Q: How does a minibinder grip a site where small hydrophobic side chains lie among arginines, histidines and other polar groups? That is the problem on this mostly helical surface of an OsmC family protein from Actinomycetes.

The target sequence: MTGSAPQTLSTDQPHDEKPDVHRFDVTHTDHDVYTVDIRGHRLQVDQPTEAGGTDTAPTPTELFAASLATCVAFYAGRYLHRHGLPRTGLGVRTEFTMATERPARVASVHVVVVPPPGLSEQRRAALLAVASHCTVHNTLHQPPEIDIELEP

The starting binder: SEAEELFKELDEEALDIMAEIMMRNPGKSVSNLSRRDRRLINTLLDLIDEMEENLDDGEYDDFDEAAERLIRVMRRYRSQ

Predicted starting complex, target first:
């Protein structure tokens, strides 16, 4: 029997616990419409009529771009609120393109932050930096592991 | 509270640094900055987020540790 090496644990002990798992379901509704239920909030996806859908909701790809855009808006708004600045007039404009080569994917997303009126140049500069560090943006720059299985 | 006042003070100083960097780089997004400037901005924002999360959760020891790291990063920037 050998003695155990002493464990010098610096900061990892709290992080070794199981991470929180977030769950939601997507179910087929009708035609190309699927319903997402997340914490009791419902939204739908569809396809445009040109793609054989019924055009009742955004596509999955449009929601992908929208998730980034709304994340940017949220971080920008949090900055304004934290500094006692009004959020009235805050918005974002978004454009995205699809790749022309395979595999089919979003090739680019361009998000323009529309600041409230009357911000100083310094405040506008800080706002852009904060908005560029949102969770969805960070996720795209360090993409998650993806595992897709078929239920038996 | 004392932690809330410290958070506001450090947050404001960090954002001033980020504004300085962005204003020296007109017309650029953060992704188009130099590697050094991108790393600095991301580090500042990560530490601010960590401080805010720990403050909201009442984890004051972790809050203080993040604050000390943020102070060191900002002092290093200003000494250059």

A: It has to cover the nonpolar patch while offering partners to the polar groups. The binder's first helix lays Leu15, Met18 and Met22 across the area around target Ala126 and Ala129. Its second helix meets target His133 through Asn42, Leu45 and Asp46, and acidic residues form salt bridges with target Arg78 and Arg82. All structures and outcomes here are computed, not measured, so real binding may differ.

Q: Call the best binder at each point the parent sequence. Can I order alanine 19 to leucine with valine 30 to histidine without worrying about losing binding?

A: No, predicted binding drops sharply. In the parent sequence, Ala19 on the first helix rests against target Gln122, and loop residue Val30 against target Ala129 and Ser132. This design cannot be placed reliably on the target. Crowding is plausible, but neither edit can be blamed alone.

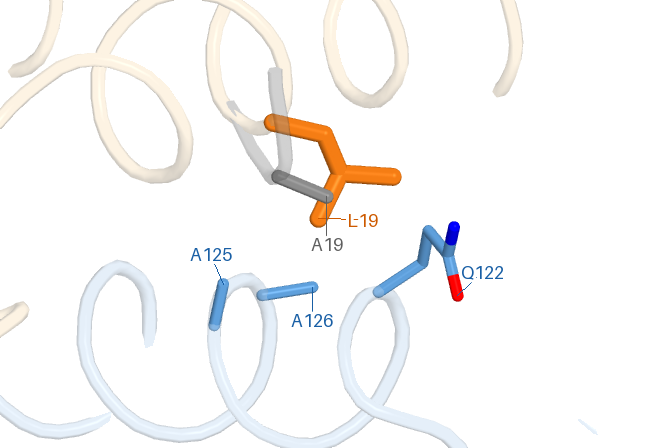
Alanine 19 to leucine, with the old side chain gray, the new one orange, and target Gln122, Ala125 and Ala126 blue. The close-ups each come from a single predicted structure, whose polar contacts are dashed; only those that persist from model to model count as bonds in the text.

Q: Is alanine 19 to tryptophan an improvement over the parent sequence?

A: No, it is a predicted step backward. Again no dependable binding arrangement emerges. The space beside target Gln122 probably suits a methyl group better than a bulky indole, so the binder keeps Ala19.

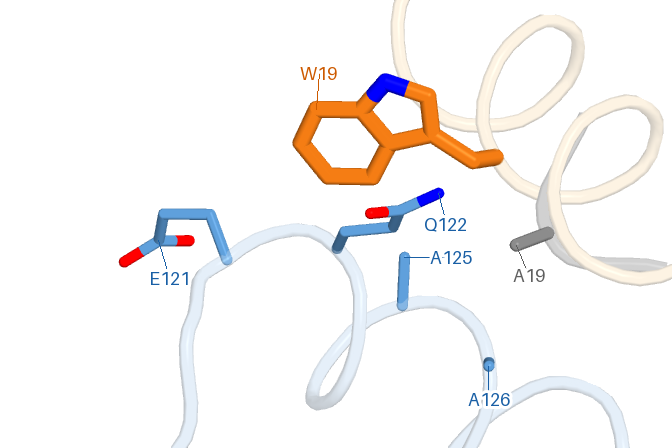
Alanine 19 to tryptophan, with target Glu121, Gln122, Ala125 and Ala126.

Q: Would aspartate 46 to leucine disrupt binding?

A: Yes, binding is expected to weaken. Leucine cannot replace the aspartate's hydrogen bond to target His133 and finds no stable contact of its own. Binder Asn42 also loses its hydrogen bond to that histidine, suggesting that the two bonds support each other.

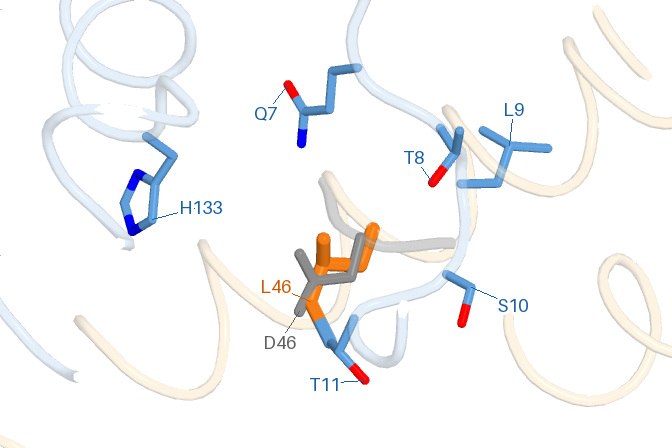
Aspartate 46 to leucine, with target His133 and the stretch from Gln7 to Thr11.

Q: Can I order serine 31 to aspartate without losing binding?

A: Yes, predicted binding improves. The serine, in the binder's loop, has no lasting partner, whereas aspartate hydrogen-bonds to target His137 and His141 and rests against the former. A carboxylate can accept hydrogen bonds through both oxygens, which seems to suit this histidine pair. This design becomes the parent sequence.

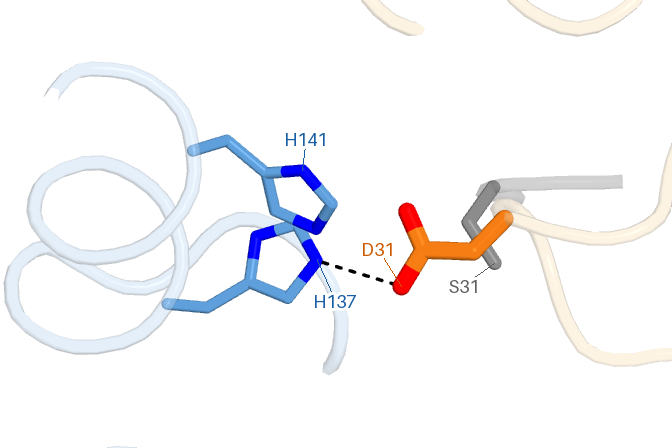
Serine 31 to aspartate, with target His137 and His141.

Q: Does aspartate 57 to glutamate improve on that?

A: No, the two are predicted to be on par. Neither acid holds a contact with the target from this spot on the second helix, so the extra length appears to add nothing. The binder keeps Asp57.

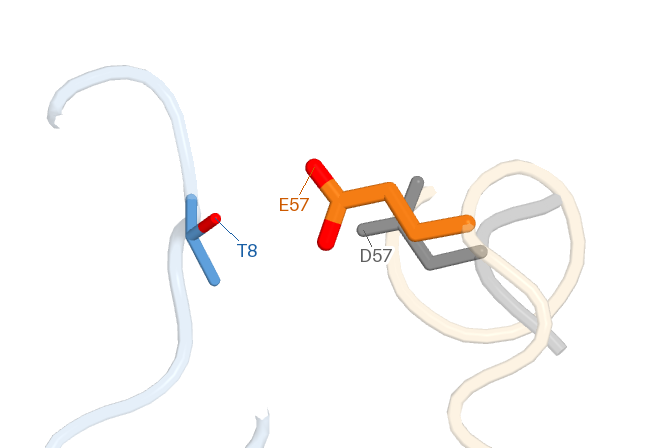
Aspartate 57 to glutamate, with target Thr8.

Q: Would aspartate 16 to threonine disrupt binding?

A: No, modelled binding looks undisturbed. The aspartate, on the first helix, hydrogen-bonds to target Gln122, while threonine only grazes it. That bond seems dispensable, perhaps because water can substitute. The parent sequence stays as it is.

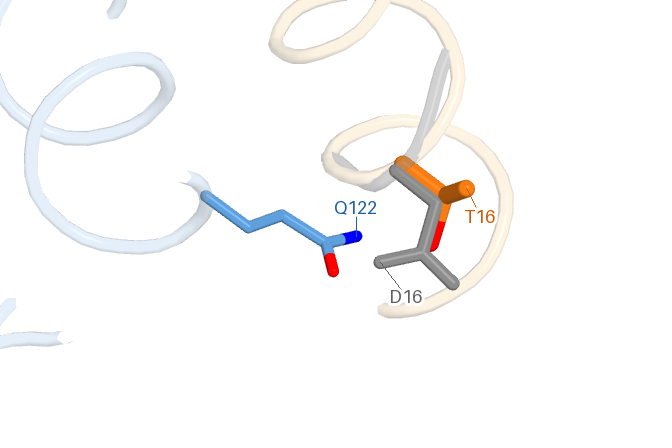
Aspartate 16 to threonine, with target Gln122.

Q: Can I safely order aspartate 31 to asparagine?

A: No, binding is predicted to drop. Asparagine keeps the hydrogen bond to target His137 but loses the packing there and the bond to target His141. A new contact between binder Glu12 and target His83 does not compensate. Since the side chains are similar in size, aspartate's charge or second acceptor oxygen probably matters.

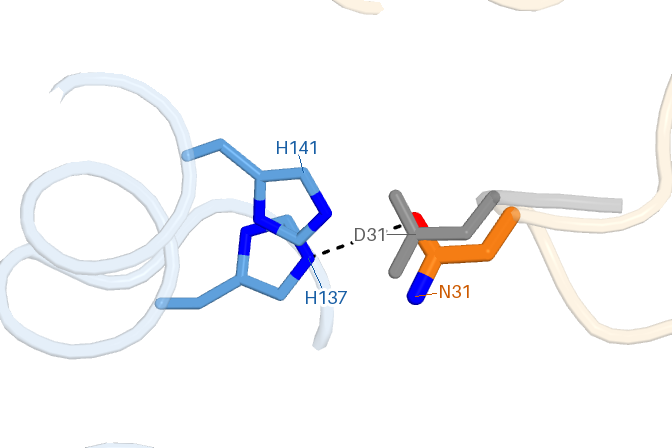
Aspartate 31 to asparagine, with target His137 and His141.

Q: Is aspartate 16 to tyrosine with methionine 18 to leucine an improvement?

A: Yes, a predicted improvement, and both edits enter the parent sequence. Tyrosine merely brushes target Gln122, where aspartate makes a hydrogen bond, and leucine takes over methionine's contact with target Ala129. Binder Leu15 and Met23 lose touch with target Ala126 and Glu121, respectively. These contacts do not explain the gain, and neither edit can take sole credit.

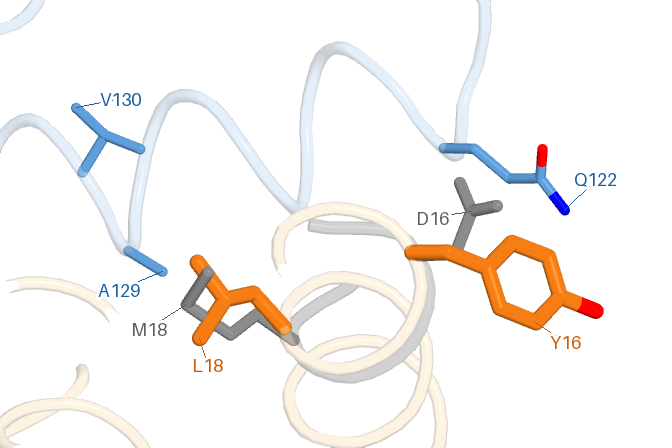
Methionine 18 to leucine and aspartate 16 to tyrosine, with target Gln122, Ala129 and Val130.

Q: Would phenylalanine 7 to glutamate with leucine 45 to methionine disrupt binding?

A: Yes, severely, according to the prediction. The phenylalanine on the first helix lies against target Arg82, but glutamate fails to engage it despite the opposite charge. Methionine retains leucine's contacts with target Val130 and His133. Elsewhere, binder Ala19 gains target Ala126, and binder Val30 loses target Ala129. Removing the ring may contribute, though the edits' effects cannot be separated.

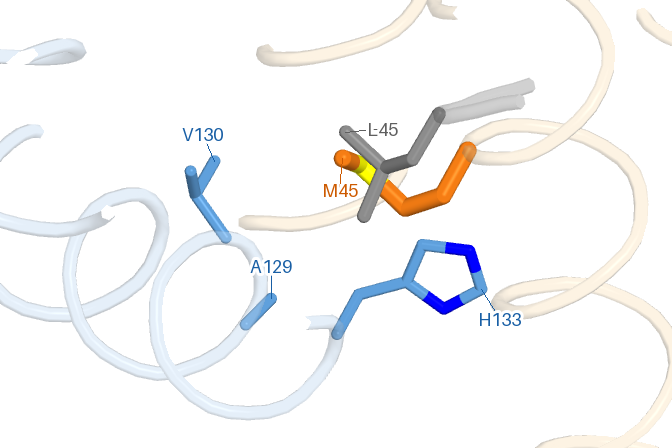
Leucine 45 to methionine, with target Ala129, Val130 and His133.

Q: Can I order leucine 45 to alanine without risking binding?

A: No, computed binding falls steeply, and the binder's placement becomes uncertain. Alanine is probably too short to cover target Val130 and His133 as leucine does, which suggests that this side chain anchors the second helix.

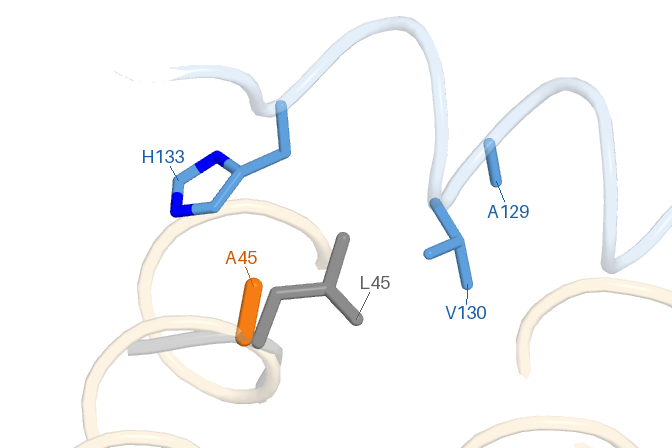
Leucine 45 to alanine, overlaid on the parent sequence's pose, with target Ala129, Val130 and His133.

Q: Is leucine 18 to phenylalanine better than the parent sequence?

A: No, it is a large step backward in predicted binding. The ring still touches target Ala129, but binder Met22 loses target Leu128 and Ala129. Binder Leu15 regains target Ala126 and binder Glu52 adds a salt bridge to target Arg78, without rescuing the design. The rigid ring may prop the neighboring methionine away from the surface.

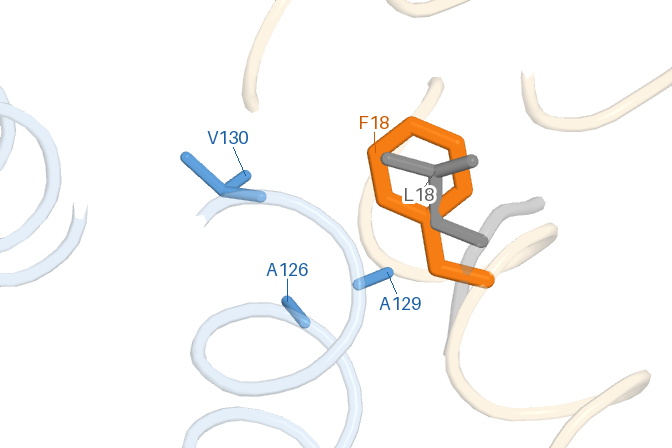
Leucine 18 to phenylalanine, with target Ala126, Ala129 and Val130.

Q: Would phenylalanine 7 to methionine disrupt binding?

A: Yes, modelled binding weakens. Like glutamate, methionine does not maintain the contact with target Arg82. Hydrophobicity alone thus seems insufficient, and a flat aromatic face may be the better partner for arginine.

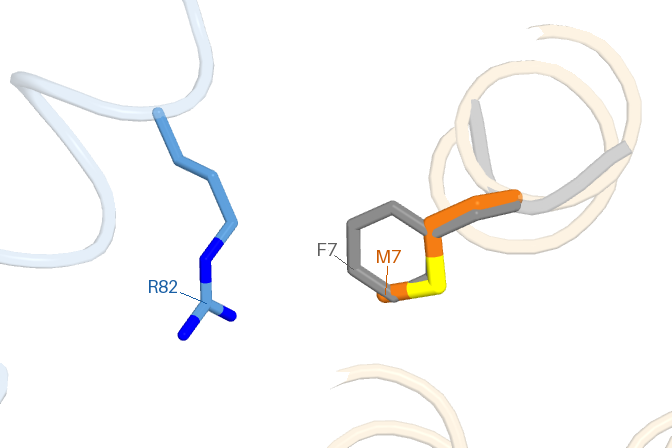
Phenylalanine 7 to methionine, with target Arg82.

Q: Can I order leucine 15 to methionine without worrying about binding?

A: Yes, binding is expected to improve. Leucine touches target Tyr79 and His83, and methionine keeps both while reaching target Ala126 and Val130. Its longer, flexible chain apparently spans the two patches better. Binder Met23 also regains target Glu121, binder Glu52 pairs with target Arg78, and binder Glu53 meets target Thr8. The edit joins the parent sequence.

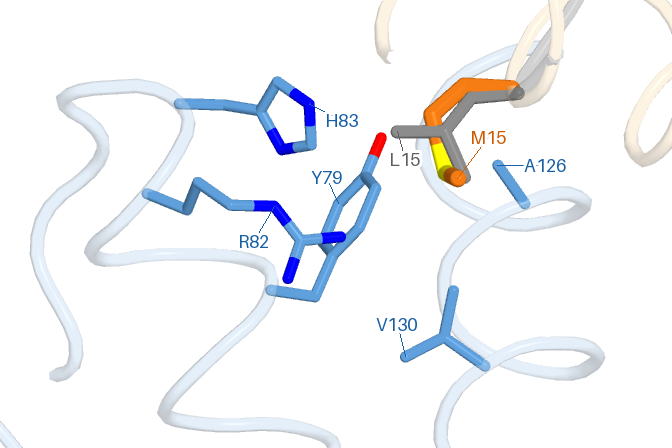
Leucine 15 to methionine, with target Tyr79, His83, Ala126 and Val130.

Q: Is aspartate 46 to glutamine an improvement?

A: No, it is a predicted setback. Although polar, glutamine loses the hydrogen bond to target His133, just as leucine does here. Binder Val30 and Glu53 also let go of target Ala129 and Thr8, respectively. The histidine seems to prefer a short, charged acceptor.

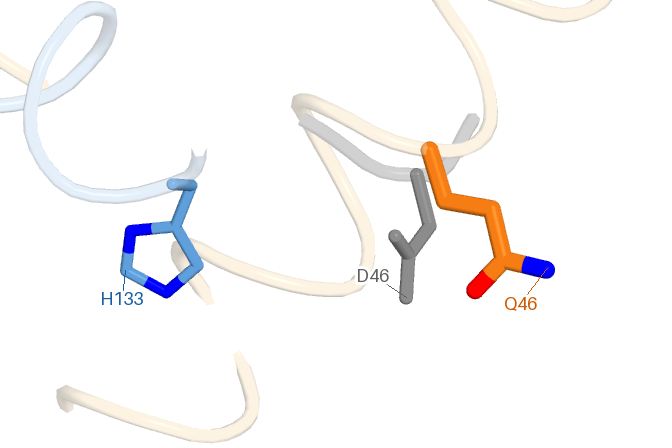
Aspartate 46 to glutamine, with target His133.

Q: Would aspartate 57 to serine disrupt binding?

A: No, computed binding is about the same. In the current parent sequence, Asp57 and Glu53 both touch target Thr8. With serine both contacts disappear, so they probably contribute little. The edit is not carried forward.

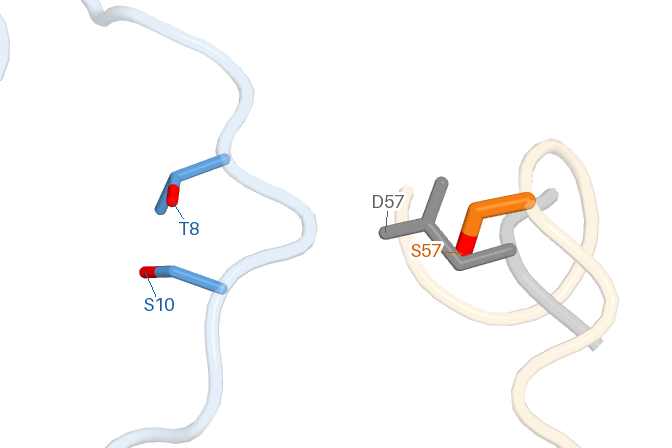
Aspartate 57 to serine, with target Thr8 and Ser10.

Q: Can I order tyrosine 16 to phenylalanine with aspartate 57 to alanine and keep binding?

A: Yes, predicted binding holds steady. Phenylalanine leans on target Gln122 as the tyrosine now does, suggesting that the hydroxyl is unnecessary. The alanine and binder Glu53 both miss target Thr8, again at no evident cost. The parent sequence is unchanged.

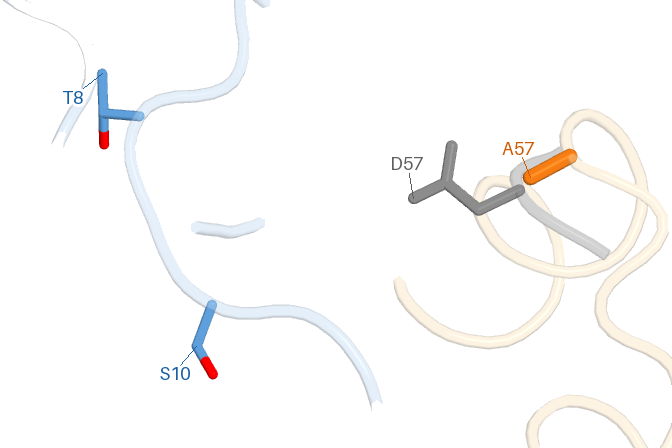
Aspartate 57 to alanine, with target Thr8 and Ser10.

Q: Does alanine 19 to isoleucine improve on the parent sequence?

A: No, modelled binding is worse. Isoleucine keeps target Gln122 and adds target Ala126, but binder Met15, Tyr16 and Leu18 lose target Ala126, Gln122 and Ala129, respectively. Extra bulk here probably wedges the helix away, consistent with the leucine and tryptophan designs.

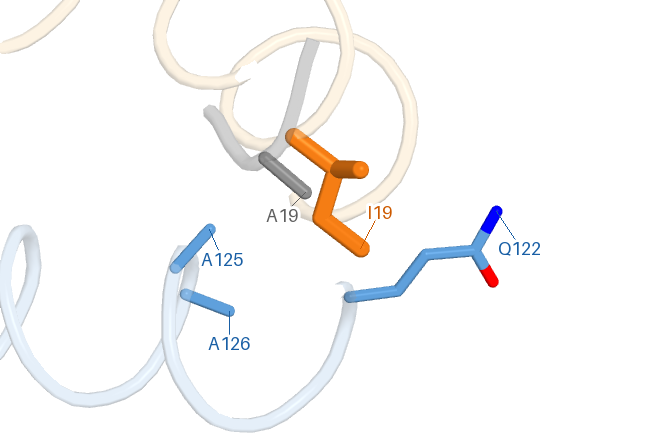
Alanine 19 to isoleucine, with target Gln122, Ala125 and Ala126.

Q: Would tyrosine 16 to lysine disrupt binding?

A: No, it looks undisturbed in the prediction. Lysine gives up the contact with target Gln122, which binder Met23 picks up, and binder Glu53 leaves target Thr8. The position appears tolerant, and the parent sequence keeps tyrosine.

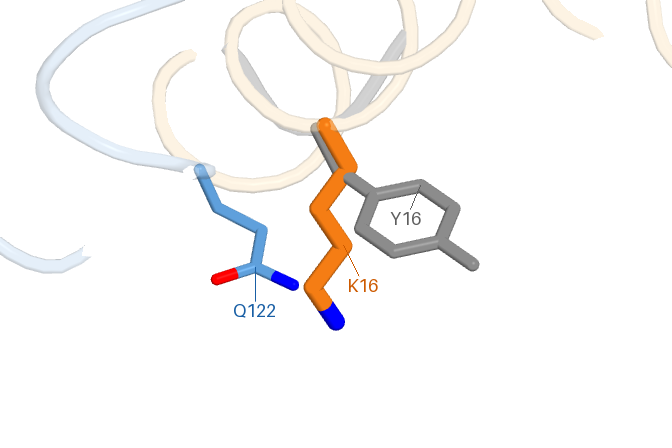
Tyrosine 16 to lysine, with target Gln122.

Q: Can I order tyrosine 16 to tryptophan with leucine 45 to tyrosine without losing binding?

A: No, a large drop is predicted. Tryptophan keeps target Gln122 and adds target Arg123. Binder Tyr45 keeps leucine's partners, adds target Ala129, and hydrogen-bonds to the backbone of target Ala129 and Val130. Binder Ala19 and Met23 gain contacts too, but binder Met15 loses target His83 and binder Glu53 loses target Thr8. Given the tolerance at binder position 16, an oversized Tyr45 is the likelier cause, though this design does not isolate it.

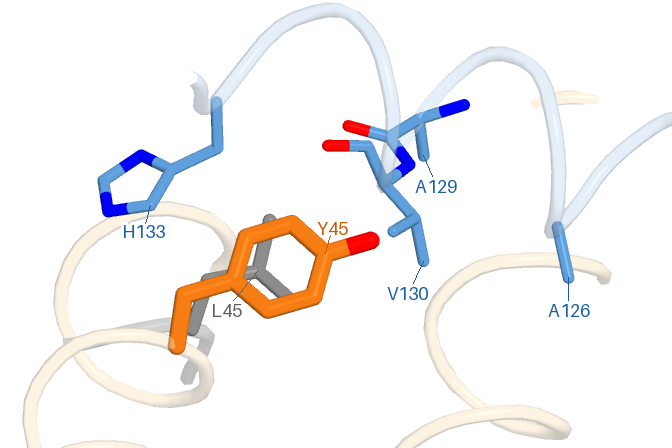
Leucine 45 to tyrosine, with target Ala126, Ala129, Val130 and His133.

Q: Which design is best overall?

A: The one combining serine 31 to aspartate, aspartate 16 to tyrosine, methionine 18 to leucine and leucine 15 to methionine. It is predicted to bind far better than the starting binder, with a confidently modelled interface, although binder Glu59 sits near the like charge of target Asp12.

Its sequence: SEAEELFKELDEEAMYILAEIMMRNPGKSVDNLSRRDRRLINTLLDLIDEMEENLDDGEYDDFDEAAERLIRVMRRYRSQ

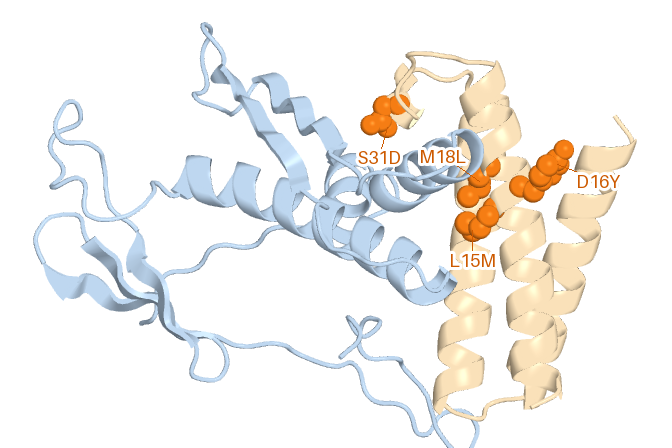
The final complex, with the target pale blue, the binder pale orange, and side chains that differ from the start as orange spheres.

Q: What does this target want from a binder?

A: The predictions favor closely fitted hydrophobic side chains over the target's Ala126, Ala129 and Val130 patch. On the binder, that means flexible methionine at 15 and leucine at 18 and 45, with Met22 alongside and a small alanine at 19. Around them, they favor an aromatic ring at binder position 7 for target Arg82, and aspartates at binder positions 31 and 46 for the target's His137, His141 and His133. Binder Asp11, Asp49 and Glu52 pair with the target's arginines, though no edit tests them, while binder positions 16 and 57 tolerate variety.

The predictions argue against enlarging binder Ala19, placing phenylalanine at 18, trimming Leu45, removing the ring at 7, or neutralizing either histidine-facing aspartate. They also suggest caution with any bulky side chain that gains contacts at its neighbors' expense.